# Tuning a minibinder against Bacillus subtilis YwjG

The binder covered a largely helical surface of YwjG, an uncharacterized protein from Bacillus subtilis. The patch took in a helix near the target's N-terminus, the end of its C-terminal helix and neighbouring helix ends and loops, mixing acidic side chains with exposed tyrosines and aliphatic groups.

Target sequence: MLKIFTTQLTGIFSRIQDKESDAIEDGARLLAQAVISGHSIYLYGANELQGVFYEATESKEPFPSVKAFPENAEEVTESDRVLMFCSGTGTAEEQELAKELYEKGAGVVCVSPAAKDSAGIEQYCDVHIDSKLKMPLVPDEDGTRYGFPSLMTALYVYHALSFTLKEILQEYA

Starting binder, 72 residues: MSKAERKRRKAVLRIVLQETFDILKLVKEHPDALTREDVEEMFEEVAEIAYSGDPEIAKSLKSLEEVALARL

This is the structural model for those sequences.
């Protein structure tokens, strides 16, 4: 089972690298504007994806200007930026939040698998990064599947954004 | 929003991001070559590009203009 999981997960990382590099660049550039202007990057993580915030603040290489997404979205200004790691393709509540933030001009980067016909969270964000994780990776004996590494794939995208942001800030900050 | 509109919005955003960073770099590297009015006109042009595809992204340009002006 571990070989299947590793092969599938490595395939996801490769597809993100191959297909999402432009979106990662756009996202990192948008987030960099908050750092350069002395404003905040608010990080939203659904459920287990709150683990991305812990990585961003507590690691040896913290993400600049990051704050926890506030309980009151009214605290987010048009000079701030938002990085959202969404549940699935974005719940109705997450989509409403993204729409509110987008309409105030807060520069929203969303990470989630792409929805069919772009009907998910990507409708309401400035940049959407497809995490490519659509189904559990490991087949079980009864034909069901398990092993849904949502935080692992989110952290891959997070690090890609972090490396890209570092390069942007070195050049333009 | 239609698929065509989202594609246009994405293309406009990419241009706005690049132009904004080009101005910030130009002012950082050549502060003596530009007046305040030059920077204000450059950001006005970026705002016009933003309005052509998505007026919401223009709202954030003021804080970046302030950074550029502070570099002069």
């Amino acid at each position: 089972m571990l070989k299947i999981f590793t092969t599938q997960l490595t395939g996801i990382f490769s597809r993100i690298q191959d297909k999402e590099s432009d979106a990662i660049e756009d996202g990192a550039r948008l987030l960099a504007q908050a750092v350069i202007s002395g404003h905040s990057i608010y990080l939203y993580g659904a459920n287990e994806l709150q683990g991305v915030f812990y990585e961003a603040t507590e690691s040896k290489e913290p993400f600049p200007s990051v704050k926890a997404f506030p309980e009151n979205a009214e605290e987010v200004t048009e000079s701030d930026r938002v990085l959202m790691f969404c549940s699935g393709t974005g719940t109705a509540e997450e989509q409403e939040l993204a729409k509110e933030l987008y309409e105030k001009g807060a520069g929203v980067v969303c990470v989630s698998p792409a929805a069919k016909d772009s009907a998910g969270i990507e409708q309401y964000c400035d940049v959407h990064i497809d995490s490519k994780l659509k189904m559990p990776l490991v087949p079980d004996e009864d034909g069901t599947r398990y092993g849904f590494p949502s935080l692992m794939t989110a952290l891959y995208v997070y690090h890609a954004l972090s490396f890209t942001l570092k390069e942007i800030l070195q050049e333009y900050a | 929003m239609s698929k065509a509109e989202r594609k246009r919005r994405k293309a406009v955003l990419r241009i706005v991001l690049q132009e904004t960073f080009d101005i910030l770099k130009l002012v950082k590297e050549h502060p003596d070559a530009l007046t305040r009015e030059d920077v204000e006109e450059m950001f006005e042009e970026v705002a016009e590009i933003a309005y052509s595809g998505d007026p919401e992204i223009a709202k954030s340009l003021k804080s970046l203009e302030e950074v550029a002006l502070a570099r002069l």

All structures and binding effects here were computed, and would need experiments to confirm them.

In the starting design, helix 1 of the binder paired Arg14 with target Asp26 and Lys25 with target Glu171, while Leu17 and Phe21 supplied nonpolar packing in between. Helix 3 ran from target Tyr102 toward target Tyr172. Each variant was built on the current lead, the best design up to that point, and compared with it.

## Helix 1 and the target's C-terminal helix

For L13H/F21W, predicted affinity was essentially flat. Binder His13 kept the leucine's contact with target Asp126 and added a hydrogen bond to target Tyr102. Binder Trp21 filled the same site as the phenylalanine, among target Arg29, Ala32, Gln33, Ile36, Ile168 and Tyr172, and hydrogen-bonded to the Arg29 backbone. Binder Lys25, however, lost its packing against target Glu171 and Tyr172. Gains and losses may have cancelled, and neither swap was kept.

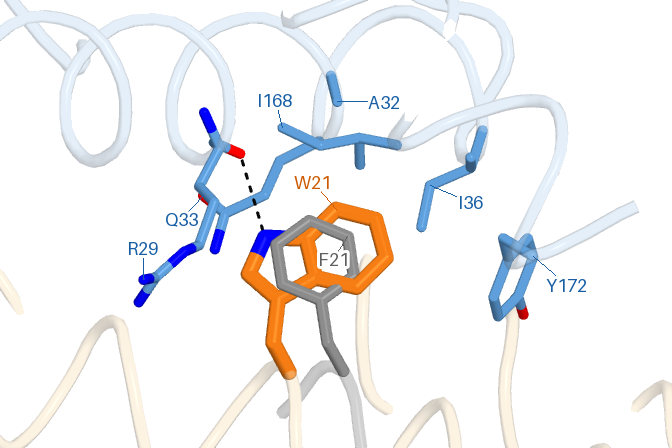
F21W beside target Arg29, Ile36, Ile168 and Tyr172, with the old side chain in gray, the new one in orange and target residues in blue. These views use one predicted model apiece and draw its polar contacts as dashes; the text goes by what most predictions agree on, which may be fewer bonds.

Summary for K25Y: a predicted setback. Binder Lys25 had lain against target Glu171 and Tyr172 and formed a salt bridge with the glutamate, whereas the tyrosine only grazed them. Binder Phe21 also slipped away from target Gln33 and Tyr172. A rigid, neutral ring seemed a poor substitute for a flexible cation beside this acid, so the lysine stayed.

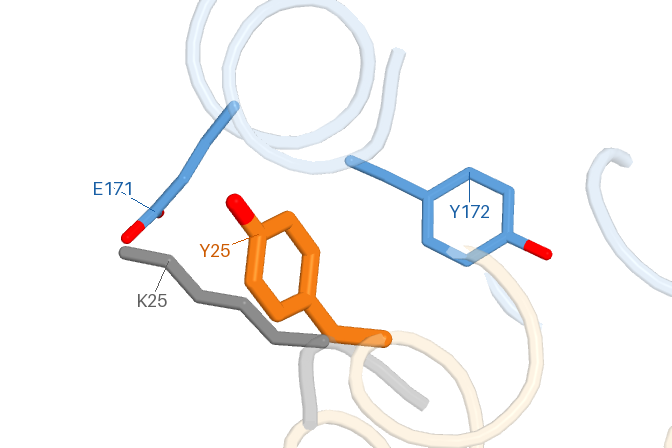
K25Y beside target Glu171 and Tyr172.

Next to the current lead, the F21H/K28F variant was predicted to bind about equally well. Binder His21 gave up much of the phenylalanine's nonpolar packing but hydrogen-bonded to target Glu171 and Tyr172. Binder Phe28 traded the lysine's hydrogen bond to the backbone of target Ala173 for packing against target Ile36 and Tyr172. The new ring may have covered surface that position 21 had vacated. The starting design remained the lead.

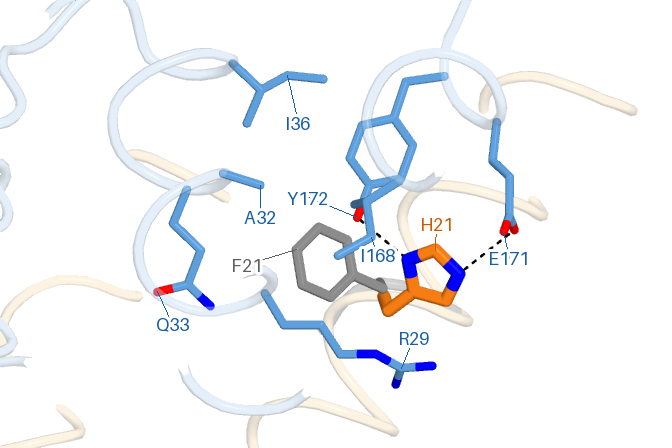
F21H among target Arg29, Ile36, Ile168, Glu171 and Tyr172.

## Helix 3 and the basic side chains of helix 1

By the model's reckoning, the R71F variant was a stronger binder than the current lead. Binder Arg71, at the end of helix 3, had hydrogen-bonded to the backbone of target Tyr172, which the phenylalanine merely brushed. Elsewhere, binder Phe21 shifted from target Arg29, Gln33 and Ile36 toward Glu171, binder Lys25 gained a hydrogen bond to that glutamate's backbone, and binder Arg6 reached target Ser118. The new ring's own contacts did not explain the gain, which may have come from a resettling of helix 1. R71F was carried forward.

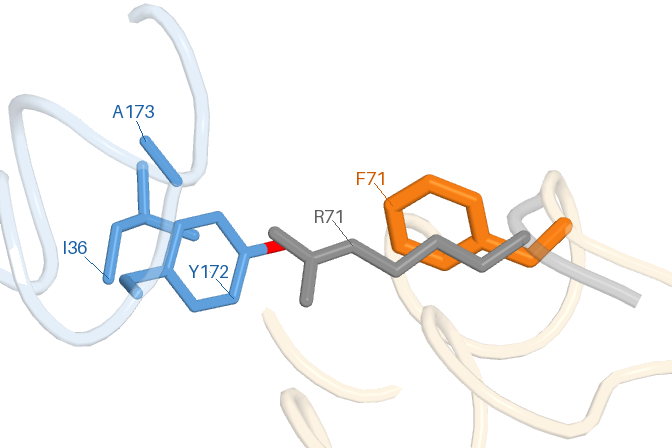
R71F near target Ile36, Tyr172 and Ala173.

The S60G mutant was expected to bind the target much as the current lead did. Binder Ser60 in helix 3 now made only glancing contact with target Gln33, Glu78, Arg81 and Gly105, and glycine stayed loosely near all but Gln33. The hydroxyl appeared dispensable, but removing it brought no evident benefit and the swap was not adopted.

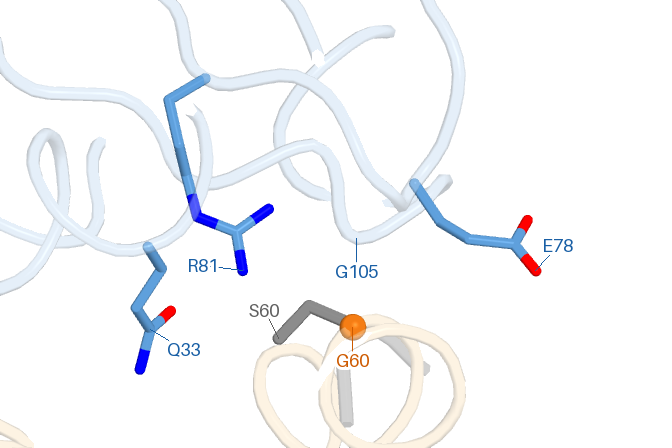
S60G near target Gln33, Glu78, Arg81 and Gly105.

With R9K/S60P, the design probably ranked below the current lead in predicted binding. Binder Arg9 had lain against target Tyr102 and hydrogen-bonded both to it and to the backbone of target Cys125. The shorter lysine, lacking the branched guanidinium group, hardly reached the tyrosine. Binder Pro60 rested against target Gly105, but proline lacks a backbone NH and can strain a helix. Either swap could have been responsible, and both were dropped.

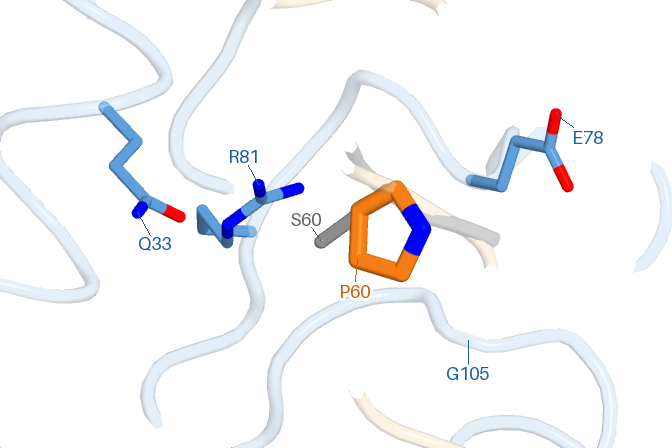
S60P near target Gln33, Glu78, Arg81 and Gly105.

For R14K/K28Y, predicted affinity fell sharply. In the lead, binder Arg14 formed a salt bridge with target Asp26, while binder Lys28 leaned on target Tyr172 and hydrogen-bonded to its backbone. The variant could not be placed reliably on the target, so its contacts could not be interpreted. Disturbing widely spaced anchors on helix 1 may have unseated it, though the share of each swap was unknown. Neither was kept.

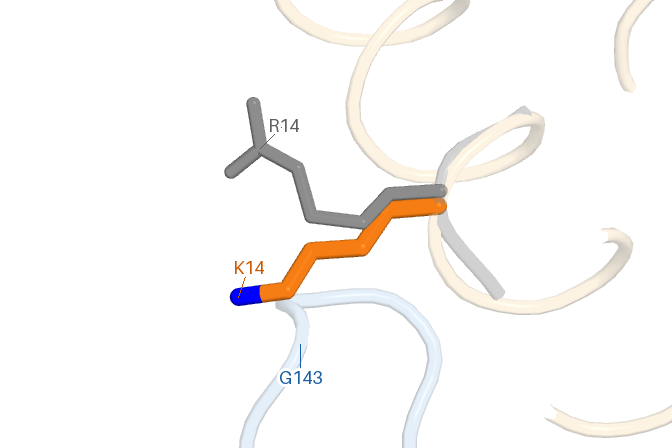
R14K, with the earlier binder superimposed on the new pose and target Gly143 drawn.

Summary for R6S/K59H: a roughly neutral change in modelled binding. Binder Ser6 lost the arginine's contact with target Ser118, but nearby binder Met1 met target Gln123 and binder Lys3 formed a salt bridge with target Asp117. In helix 3, His59 hydrogen-bonded to the backbone of target Lys104 instead of Glu103 and stayed against Gly105. Both regions seemed able to find substitute contacts, and the lead was unchanged.

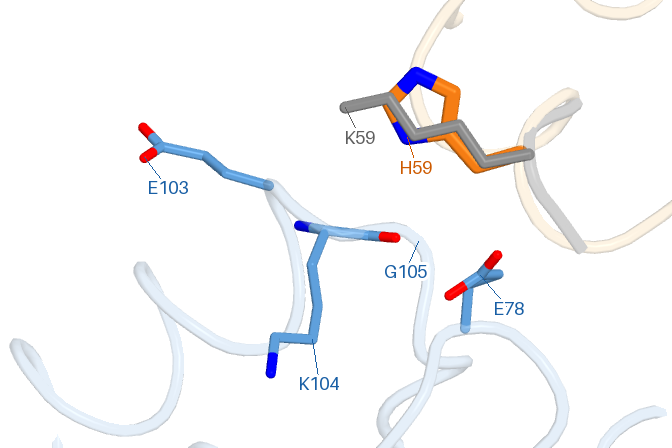
K59H beside target Glu78, Glu103, Lys104 and Gly105.

## Around target Tyr102, Glu103 and Arg29

Next to the current lead, the E56Q/S60G variant was predicted to bind slightly better. Binder Gln56 sat against target Tyr102 and Glu103 as the glutamate had, and binder Gly60 made little contact. Binder Lys25 regained its salt bridge with target Glu171, and binder Lys59 reached target Glu78. Since S60G alone had been neutral on the same lead, the gain pointed to E56Q, by itself or together with the glycine. Removing a negative charge beside target Glu103 was a plausible reason. Both swaps entered the lead.

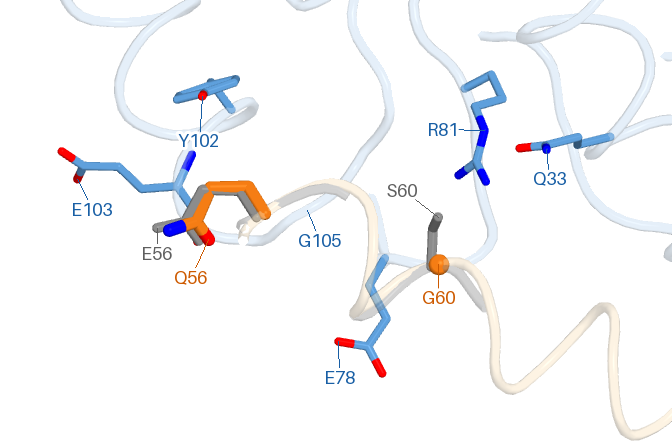
E56Q/S60G with target Glu78, Arg81, Tyr102, Glu103 and Gly105.

By the model's reckoning, the Q18L/Q56F variant was a slightly stronger binder than the current lead. Binder Gln18 had only skimmed target Arg29, whereas leucine settled against it, presumably using the nonpolar stem of the arginine. Binder Phe56 kept the glutamine's partners, target Tyr102 and Glu103. Both swaps added hydrophobic surface, and this variant alone could not separate their effects. Both were carried forward.

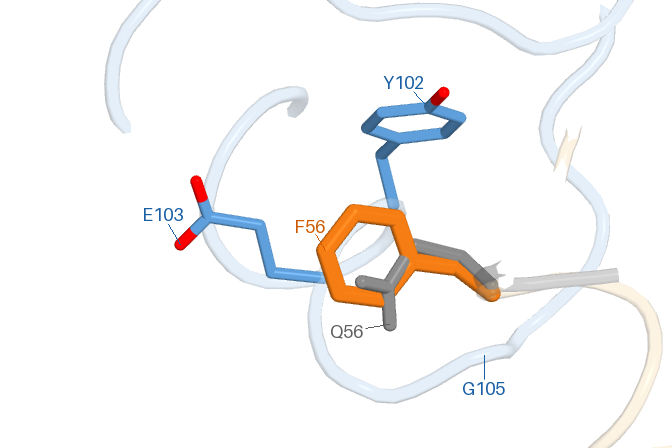
Q56F beside target Tyr102, Glu103 and Gly105.

The F56Q/G60P mutant was expected to bind less avidly than the current lead. Local contacts scarcely changed: binder Gln56 still met target Tyr102 and Glu103, and binder Pro60, like the glycine, only skirted target Glu78, Arg81 and Gly105. Farther away, binder Arg6 lost its hydrogen bond to target Ser118, and binder Arg9 exchanged its bond to the backbone of target Cys125 for a salt bridge with target Asp126. Proline may have distorted helix 3 and shifted the binder, although the pairing left that open. The lead stood.

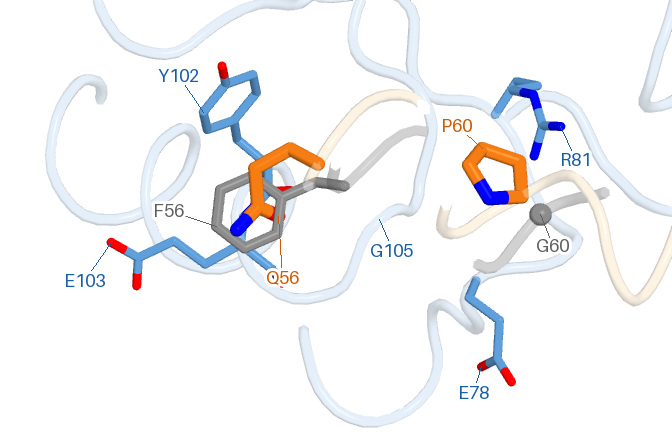
F56Q/G60P with target Glu78, Arg81, Tyr102, Glu103 and Gly105.

## A binder loop and the helical faces

With A33D, the design ranked alongside the current lead in predicted binding. Binder position 33 lay in a loop, where neither alanine nor aspartate held a lasting contact with the target. Some distant contacts moved, including binder Arg6 from target Ser118 to Glu122, but the added charge was probably too far from the interface to matter. Alanine was retained.

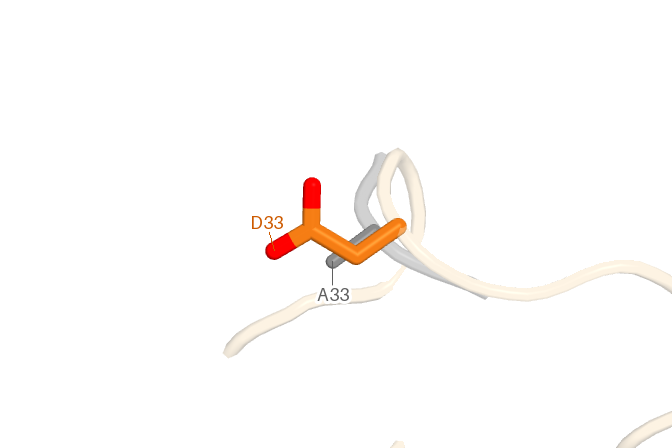
A33D, with no target residue close enough to be drawn.

For F56Q alone, predicted affinity stayed about level. Binder Gln56 lay against target Tyr102 and Glu103 just as the ring had, so an aromatic side chain seemed unnecessary there. This suggested that proline had caused the F56Q/G60P setback and, more tentatively, that Leu18 had supplied the small gain of Q18L/Q56F. The lead kept Phe56.

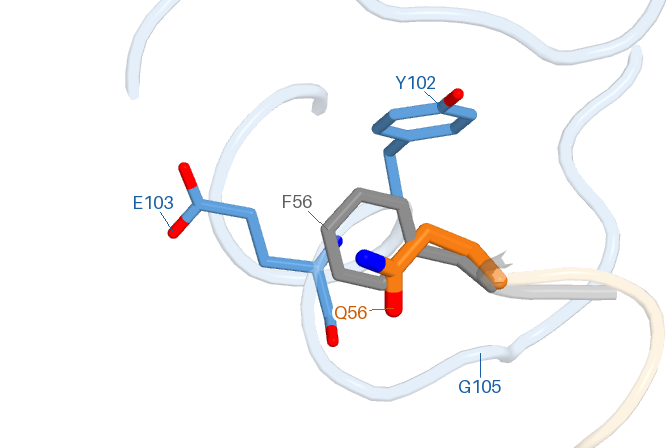
F56Q beside target Tyr102, Glu103 and Gly105.

Summary for L13H: a setback in computed binding. Binder His13 touched target Asp126, as leucine had, but lacked the hydrogen bond to target Tyr102 seen in L13H/F21W. Along helix 1, Arg14 moved its packing from target Asp22 to Asp26, and Lys25 lost its hydrogen bond to the backbone of target Glu171. A polar ring without a hydrogen-bonding partner may have been costly here. In the earlier, neutral variant, that bond, the tryptophan or the different background could have offset the cost. Leu13 stayed.

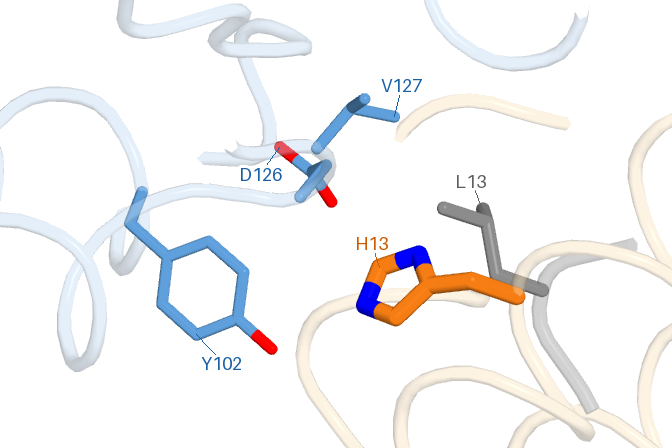
L13H beside target Tyr102, Asp126 and Val127.

Next to the current lead, the S63N variant was predicted to bind worse. Binder Ser63 in helix 3 had sat loosely by target Ser37, His39 and Ser79. Asparagine hydrogen-bonded to Ser37 and pressed against Ser79, while the distant binder Arg6 lost its hydrogen bond to target Ser118. The richer local contacts did not explain the decline, though stripping water from the larger amide may have cost more than its bond returned. Serine was kept.

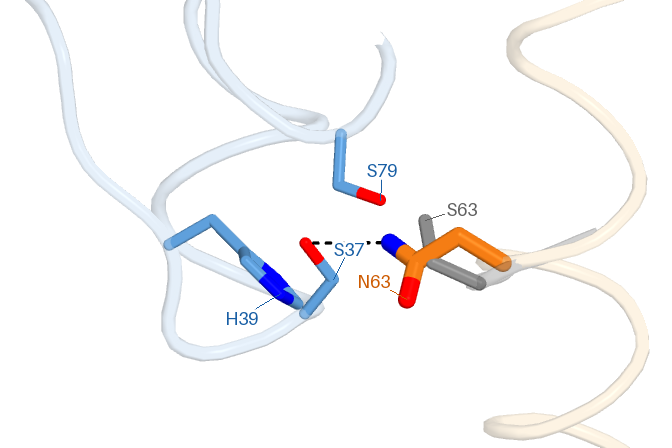
S63N beside target Ser37, His39 and Ser79.

## What the YwjG surface wants from a binder

The best design overall carried Q18L/E56F/S60G/R71F. It was predicted to bind far better than the starting design, and its interface was modelled with confidence.

Final sequence: MSKAERKRRKAVLRIVLLETFDILKLVKEHPDALTREDVEEMFEEVAEIAYSGDPFIAKGLKSLEEVALAFL

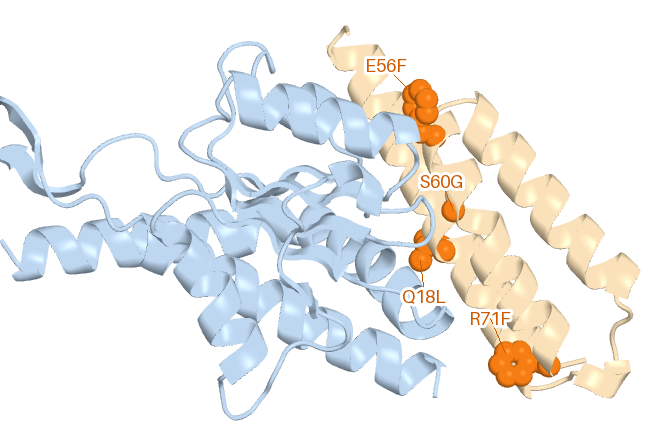
The whole final complex, with the target in pale blue, the binder in pale orange and side chains that differ from the start as orange spheres.

On binder helix 1, the predictions favored a nonpolar face flanked by long, basic side chains. Leu13, Leu17, Leu18 and Phe21 covered target Asp126, Leu30, Arg29 and the Ile168/Tyr172 patch, with other rings tolerated at position 21 in paired swaps. Around them, binder Arg9 bonded to target Tyr102 and Cys125, Arg14 to target Asp22 and Asp26, Lys25 to target Glu171, and Lys28 to the backbone of target Tyr172.

On binder helix 3, they favored an uncharged residue at 56 opposite target Glu103, small residues at 60 and 63, and phenylalanine over arginine at 71. They argued against tyrosine at 25, asparagine at 63, histidine at 13 as a lone swap and, by inference, proline at 60. The change they disfavored most was the combination R14K/K28Y.